# Mutating a minibinder against a phage nucleoside deoxyribosyltransferase

The starting design is a 71-residue minibinder that sets three helices against a mostly helical patch of its target, a nucleoside deoxyribosyltransferase from Caudoviricetes. All structures and binding outcomes here are computed predictions, not measurements.

Target sequence: MVELLRKFYIAGPMTGIEGHNFAKFDLFAKELRNQGYDVVSPAEVARTLPGEPGDLPYQDYVRADLKAMLECTDLVLMPGWGASRGAKMELDIAVFLHMRVWKINETFKLVRTQYGDTSVG

Starting design: DDDDDRRYAIVAGEFRAFLLQRRRQNGEDDDDDDDAYIDAKIRSWASILGFDDEDLSPEELMRIFYERVLN

In silico complex, binder last:
Amino acid sequence: MVELLRKFYIAGPMTGIEGHNFAKFDLFAKELRNQGYDVVSPAEVARTLPGEPGDLPYQDYVRADLKAMLECTDLVLMPGWGASRGAKMELDIAVFLHMRVWKINETFKLVRTQYGDTSVG
Amino acid sequence: DDDDDRRYAIVAGEFRAFLLQRRRQNGEDDDDDDDAYIDAKIRSWASILGFDDEDLSPEELMRIFYERVLN
Repeated sequence: MVELLRKFYIAGPMTGIEGHNFAKFDLFAKELRNQGYDVVSPAEVARTLPGEPGDLPYQDYVRADLKAMLECTDLVLMPGWGASRGAKMELDIAVFLHMRVWKINETFKLVRTQYGDTSVG
Repeated sequence: DDDDDRRYAIVAGEFRAFLLQRRRQNGEDDDDDDDAYIDAKIRSWASILGFDDEDLSPEELMRIFYERVLN
């Protein structure tokens, strides 16, 4: 309906990666904010949960991430998103809910995508 | 209540149709029938989200997913 505030959720691989891939999420979040975007990062969401990152059951992190994503207007797919079950689920949900979907590459360029084209890794 | 049940039926129907459209777009049109595909997809997402329970029917899982995700 109204596009008065745009908020970008970053989707990408986290589970099974050393350090939960937080450094990569932090890098993309920082760069998107430098470009002027309001950003929600799963790495930051995870840090709001009790204990050290990784202390809670996996599903607690995924549920918190999804809850945060549902407050956003745009989904941004990080490189490597296609190998993540969680990111693929988030993409399908985002498309059903008519969120705008973007891909971001290793040079931090956003490219609009209509249906989460899986041809780009 | 009755209004929520009607909204659920509409949204769930739209979501099922959407999943089948995505199935086609993603080249996942294998030999499984459409209902089996949808049930497996919803159960996979329920597993990811931590509410998968083998005692829950596919309809019960869809209702929980609607309430928590699709509104």

On binder helix 1, V11, E14, F15 and F18 gather around target F96, while R22 forms a salt bridge with target D92. On helix 2, W45, I48 and L49 surround target M89. Helix 3 brings F65 and V69 to target I93, and L70 to target F96.

## 1. L49→F

L49→F, in helix 2, greatly reduces predicted binding relative to the starting design. The ring keeps leucine's contacts with target R63, L66 and M89 and adds V62, but binder R22 loses its hydrogen bond to the target Y115 backbone. The extra bulk may shift how the binder sits.

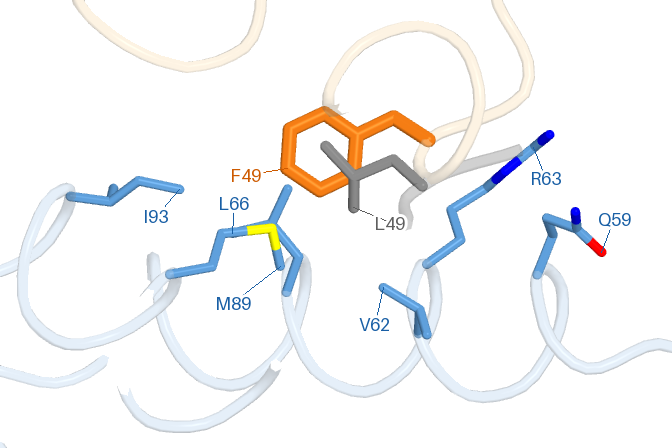
L49→F near target V62, R63, L66 and M89, with the old side chain gray, the new one orange and target residues blue. These views use one predicted model apiece and draw its polar contacts as dashes; the discussion ignores those that don't recur across predictions.

## 2. F18→Y

F18→Y, in helix 1, gives a large predicted loss. Either ring lies against target D92, V95 and F96, but binder R22 loses its bond to target Y115. The added hydroxyl finds no hydrogen-bond partner on the target, which may make it costly to bury.

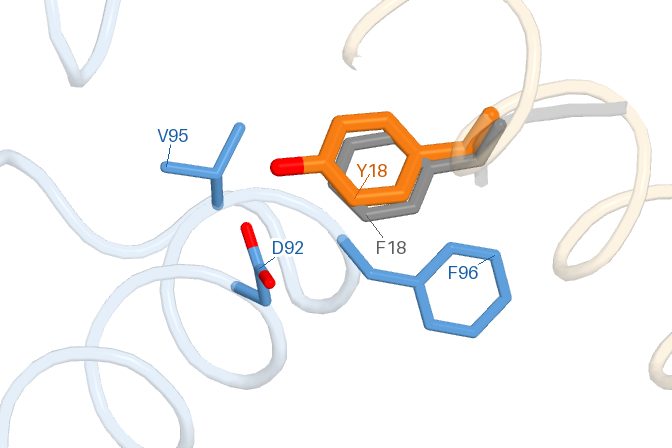
F18→Y beside target D92, V95 and F96.

## 3. I48→Q

With I48→Q, in helix 2, predicted binding is improved, and this mutant becomes the current lead. Glutamine stays against target R85 and M89, while binder L49 now also rests on target V62 and R63. A flexible, polar side chain plausibly suits the charged neighbourhood better than isoleucine.

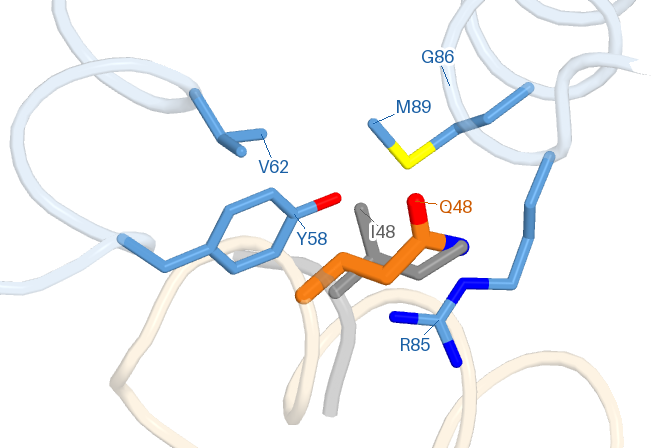
I48→Q among target Y58, V62, R85 and M89.

## 4. S44→D

The S44→D mutant is more likely to bind, by the model, and is carried forward. Serine at this helix 2 position has no lasting target contact, whereas aspartate forms a salt bridge with target R85, the likely source of the gain.

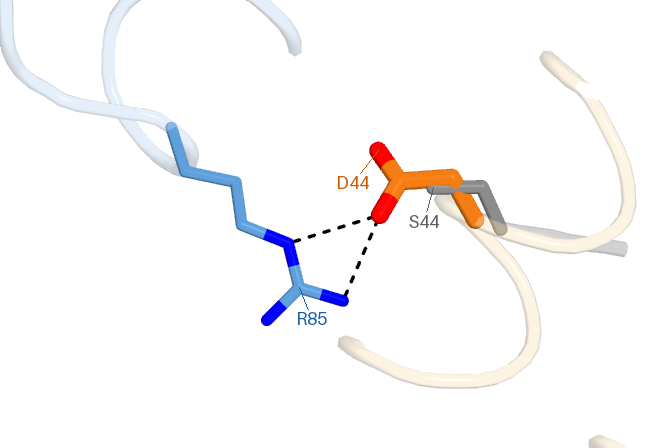
S44→D with target R85.

## 5. V69→L

Predicted binding is sharply reduced by V69→L, in helix 3. Valine touches target L66 and I93, but leucine keeps only L66, and binder F65 also comes away from target I93. The longer side chain seems to disturb a close hydrophobic fit.

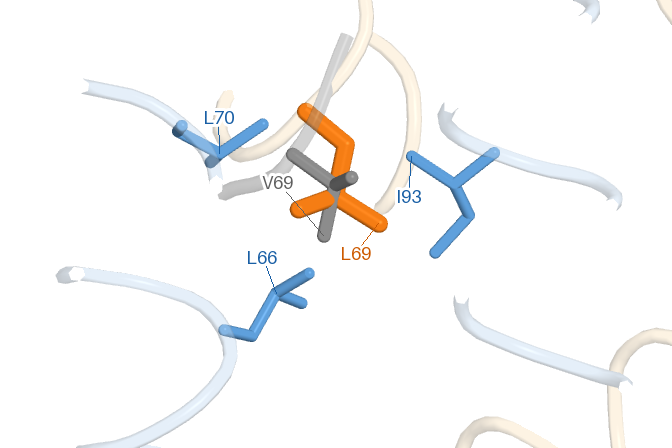
V69→L near target L66, L70 and I93.

## 6. L49→F

Made on the current lead, L49→F brings a large predicted loss. Leucine now reaches target V62 by itself, so the ring adds no partner, and it gives up packing with target R63 while keeping the backbone hydrogen bond. A new bond from binder S47 to target R85 does not compensate.

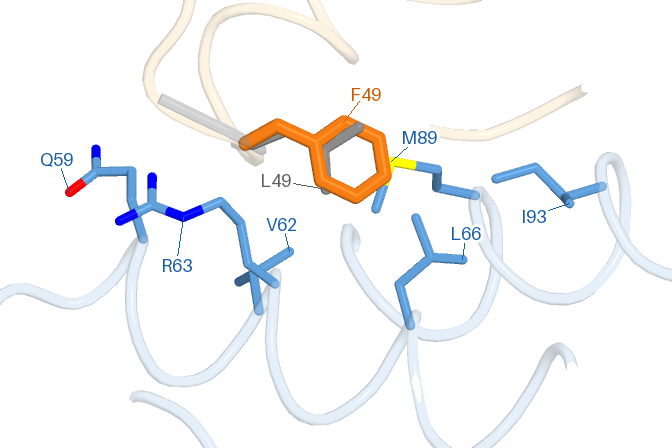
L49→F among target V62, R63, L66 and M89.

## 7. R22→P

R22→P, in helix 1, reduces predicted binding. Arginine's salt bridge with target D92 disappears, and proline makes no lasting contact. Binder K41 pairs with that aspartate instead, apparently an inadequate substitute. Proline also lacks a backbone amide hydrogen and may distort the helix.

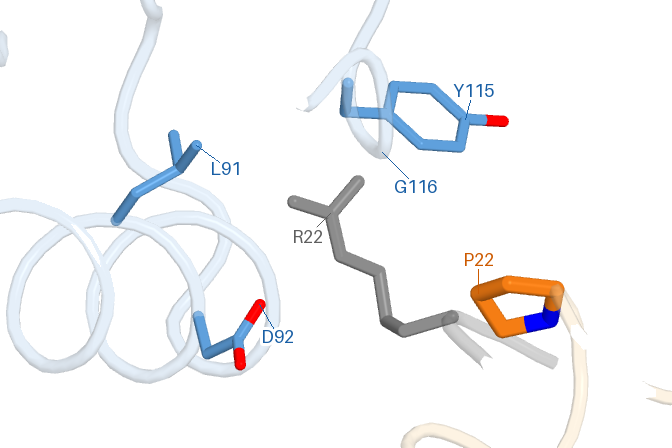
R22→P near target L91, D92 and Y115.

## 8. Q48→I

The reversion Q48→I is a predicted loss. In the current lead, glutamine hydrogen-bonds to target Y58, which isoleucine cannot do. Contact with target R85 and M89 remains, but binder L49 lets go of target V62, mirroring mutant 3.

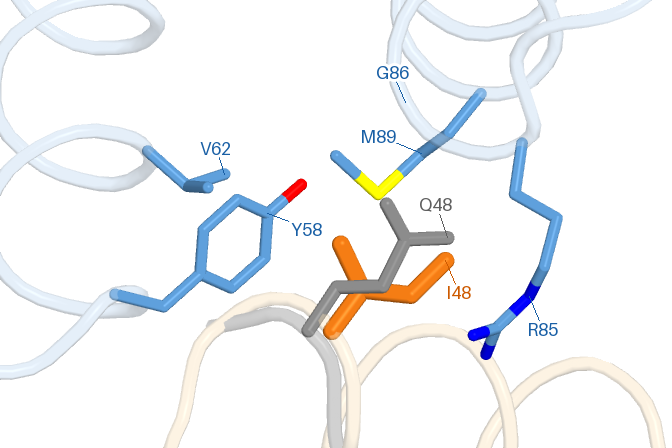
Q48→I among target Y58, V62, R85 and M89.

## 9. F18→N

By the model, F18→N is far less likely to bind. Phenylalanine covers target D92, V95 and F96, while asparagine only grazes the last two. New target contacts from binder L19, R22 and K41 do not appear to replace the lost hydrophobic surface.

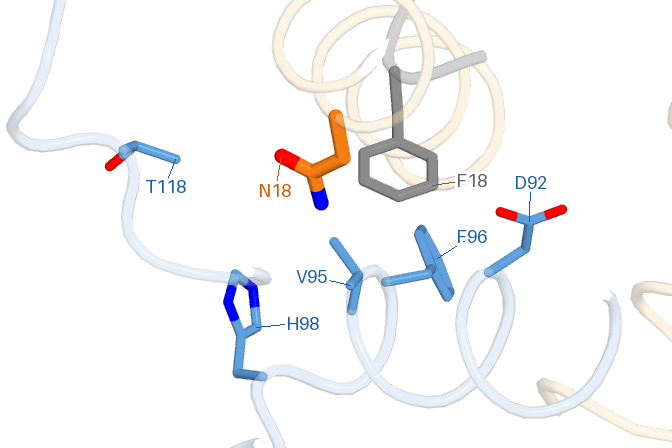
F18→N beside target D92, V95 and F96.

## 10. F18→V

Predicted binding is reduced with F18→V. Valine holds target V95 and F96 but loses D92. Neighbours rearrange, with binder F15 gaining target I93 and binder W45 losing it. Keeping some hydrophobic contact may be why valine costs less than asparagine.

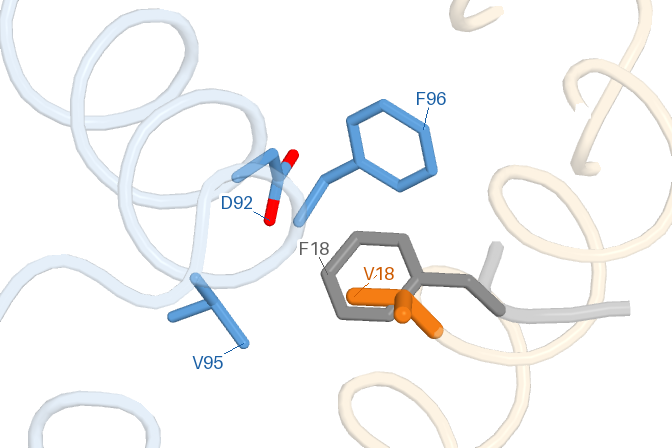
F18→V with target D92, V95 and F96.

## 11. L19→N

L19→N, in helix 1, produces a large predicted loss. Leucine has no persistent target contact, whereas asparagine brushes target D92, which loses binder F18 and gains binder K41. These shifts hardly explain so large an effect. Leucine may support the binder's own fold, and asparagine is a poor helix former.

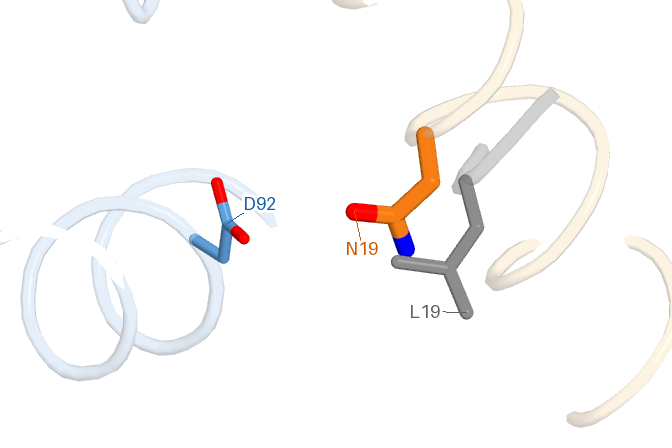
L19→N near target D92.

## 12. W45→Y

W45→Y, in helix 2, is a predicted gain and joins Q48 and D44 in the current lead. Tryptophan lies across target M89, D92 and I93. Tyrosine keeps M89, gives up I93 and hydrogen-bonds to D92, while binder S47 gains a bond to target R85. A ring tipped with a hydroxyl seems well matched to this boundary between hydrophobic and acidic surface.

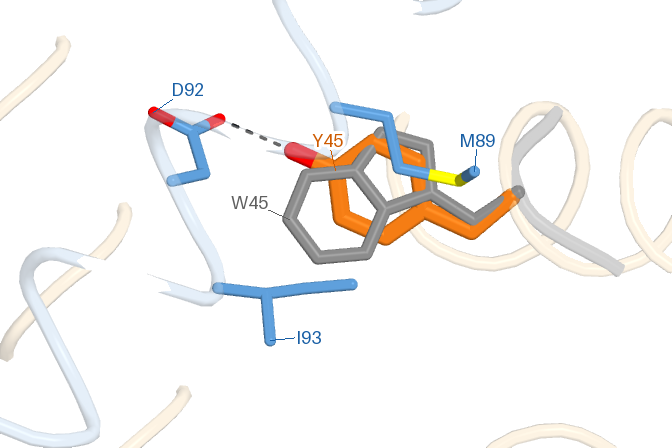
W45→Y beside target M89, D92 and I93.

## 13. R68→E

R68→E, in helix 3, leaves predicted binding essentially unchanged and is not kept. Neither side chain engages the target, which probably explains why reversing the charge is tolerated. Binder K41 gains a salt bridge with target D92, without evident benefit.

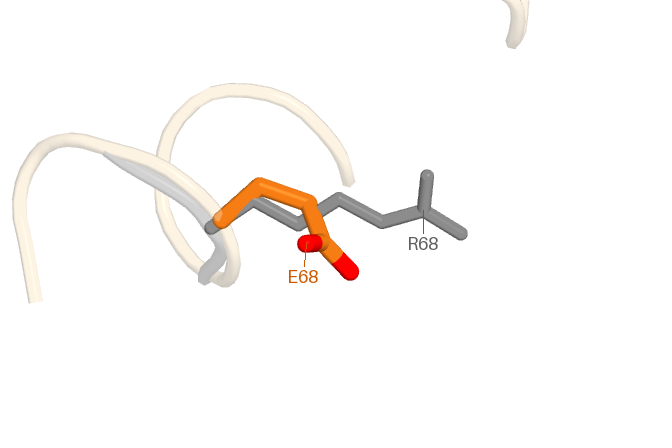
R68→E, with no target residue close enough to draw.

## 14. Q25→E

Predicted binding is about the same with Q25→E, in helix 1, so the current lead stands. Glutamine skims target Y115, and glutamate skims both Y115 and G116. Such glancing contact with a loop seems to give the new charge little influence.

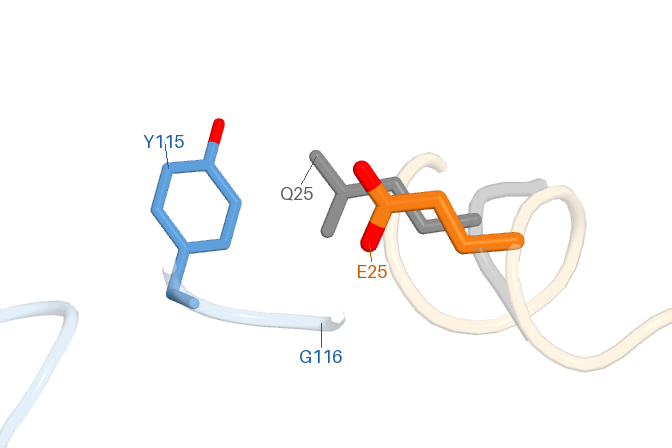
Q25→E near target Y115 and G116.

## 15. Q48→R

Q48→R makes the design less likely to bind, by the model. Glutamine now hydrogen-bonds to the target R85 backbone. Arginine trades that bond for packing and a hydrogen bond with target Y58, and brings a positive charge close to target R85, which also loses its bond to binder S47. Repulsion is a plausible cause.

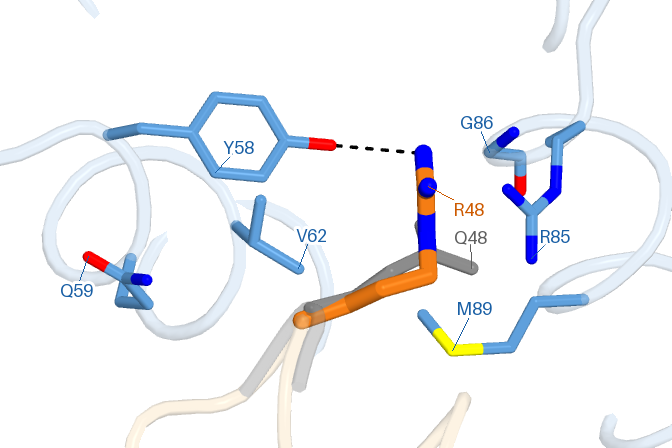
Q48→R among target Y58, R85 and M89.

## 16. F18→Y

On the current lead, F18→Y leaves predicted binding about level and is not adopted. The ring retains target D92, V95 and F96 and this time hydrogen-bonds to D92, against which binder Y45 also settles. A satisfied hydroxyl may explain the contrast with mutant 2, suggesting that a mutation's effect depends on the design around it.

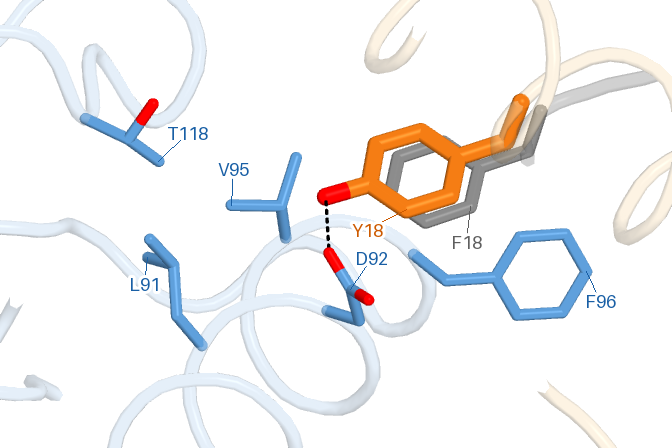
F18→Y near target L91, D92, V95 and F96.

## 17. D44→N

D44→N yields no clear predicted gain or loss, and aspartate stays. The salt bridge with target R85 fades to a light touch, and binder S47 loses its bond there. Meanwhile binder K41 pairs with target D92, and binder Q48 hydrogen-bonds to the target G86 backbone. These changes may offset each other.

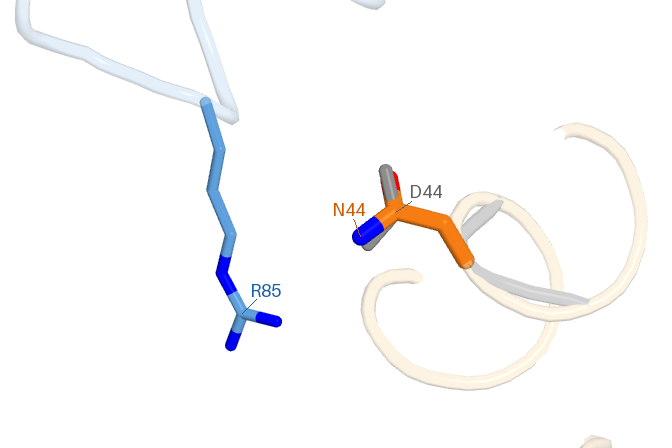
D44→N with target R85.

## 18. L49→W

With L49→W, predicted binding is greatly reduced. Tryptophan keeps target V62, L66 and M89 and extends to I93, but retains only the backbone hydrogen bond with R63. Target R85 loses its bond to binder S47 and its packing with binder Q48. As with phenylalanine, a bulky ring seems to unsettle other parts of the interface.

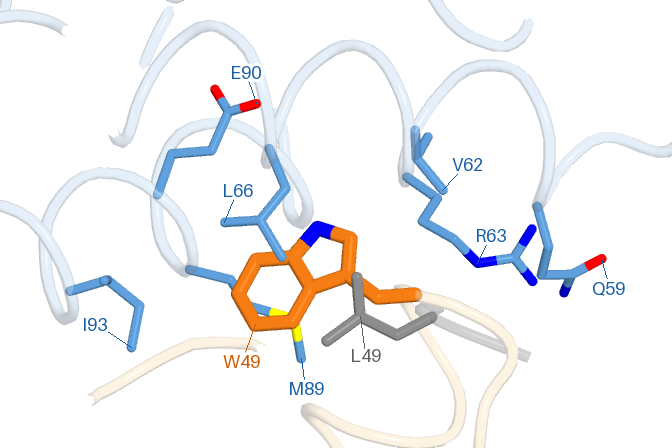
L49→W among target V62, R63, L66, M89 and I93.

## The final design

The best design is mutant 12, carrying S44→D + W45→Y + I48→Q. Its predicted binding is greatly improved over the start, and its interface is modelled with confidence.

Final sequence: DDDDDRRYAIVAGEFRAFLLQRRRQNGEDDDDDDDAYIDAKIRDYASQLGFDDEDLSPEELMRIFYERVLN

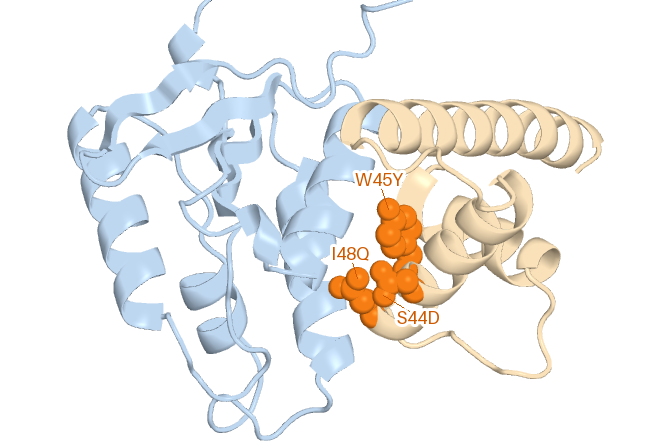
The final complex, with the target pale blue, the binder pale orange and the side chains that differ from the start as orange spheres.

## What this target wants from a binder

The predictions favor closely fitted hydrophobic side chains over the target's nonpolar surface. Binder position 18 does best with an aromatic ring against target V95 and F96, either phenylalanine or, apparently only when its hydroxyl has a partner, tyrosine. Binder V11, E14, F15 and L70 complete the cover of target F96, though none is varied here. Leucine is preferred at binder position 49, against target V62, L66 and M89, and valine at binder position 69, against target L66 and I93.

Around target R85 and D92, the predictions favor polar partners, and every retained mutation lies here, on binder helix 2. Glutamine at 48 and aspartate at 44 suit target R85, with asparagine at 44 doing about as well in the final design. Tyrosine at 45 and arginine at 22 suit target D92.

The model disfavors aromatic bulk at binder position 49, leucine at 69, small side chains at 18, a positive charge at 48, and the poor helix formers asparagine at 19 and proline at 22. Reaching a new target residue does not by itself improve predicted binding, especially when established contacts give way.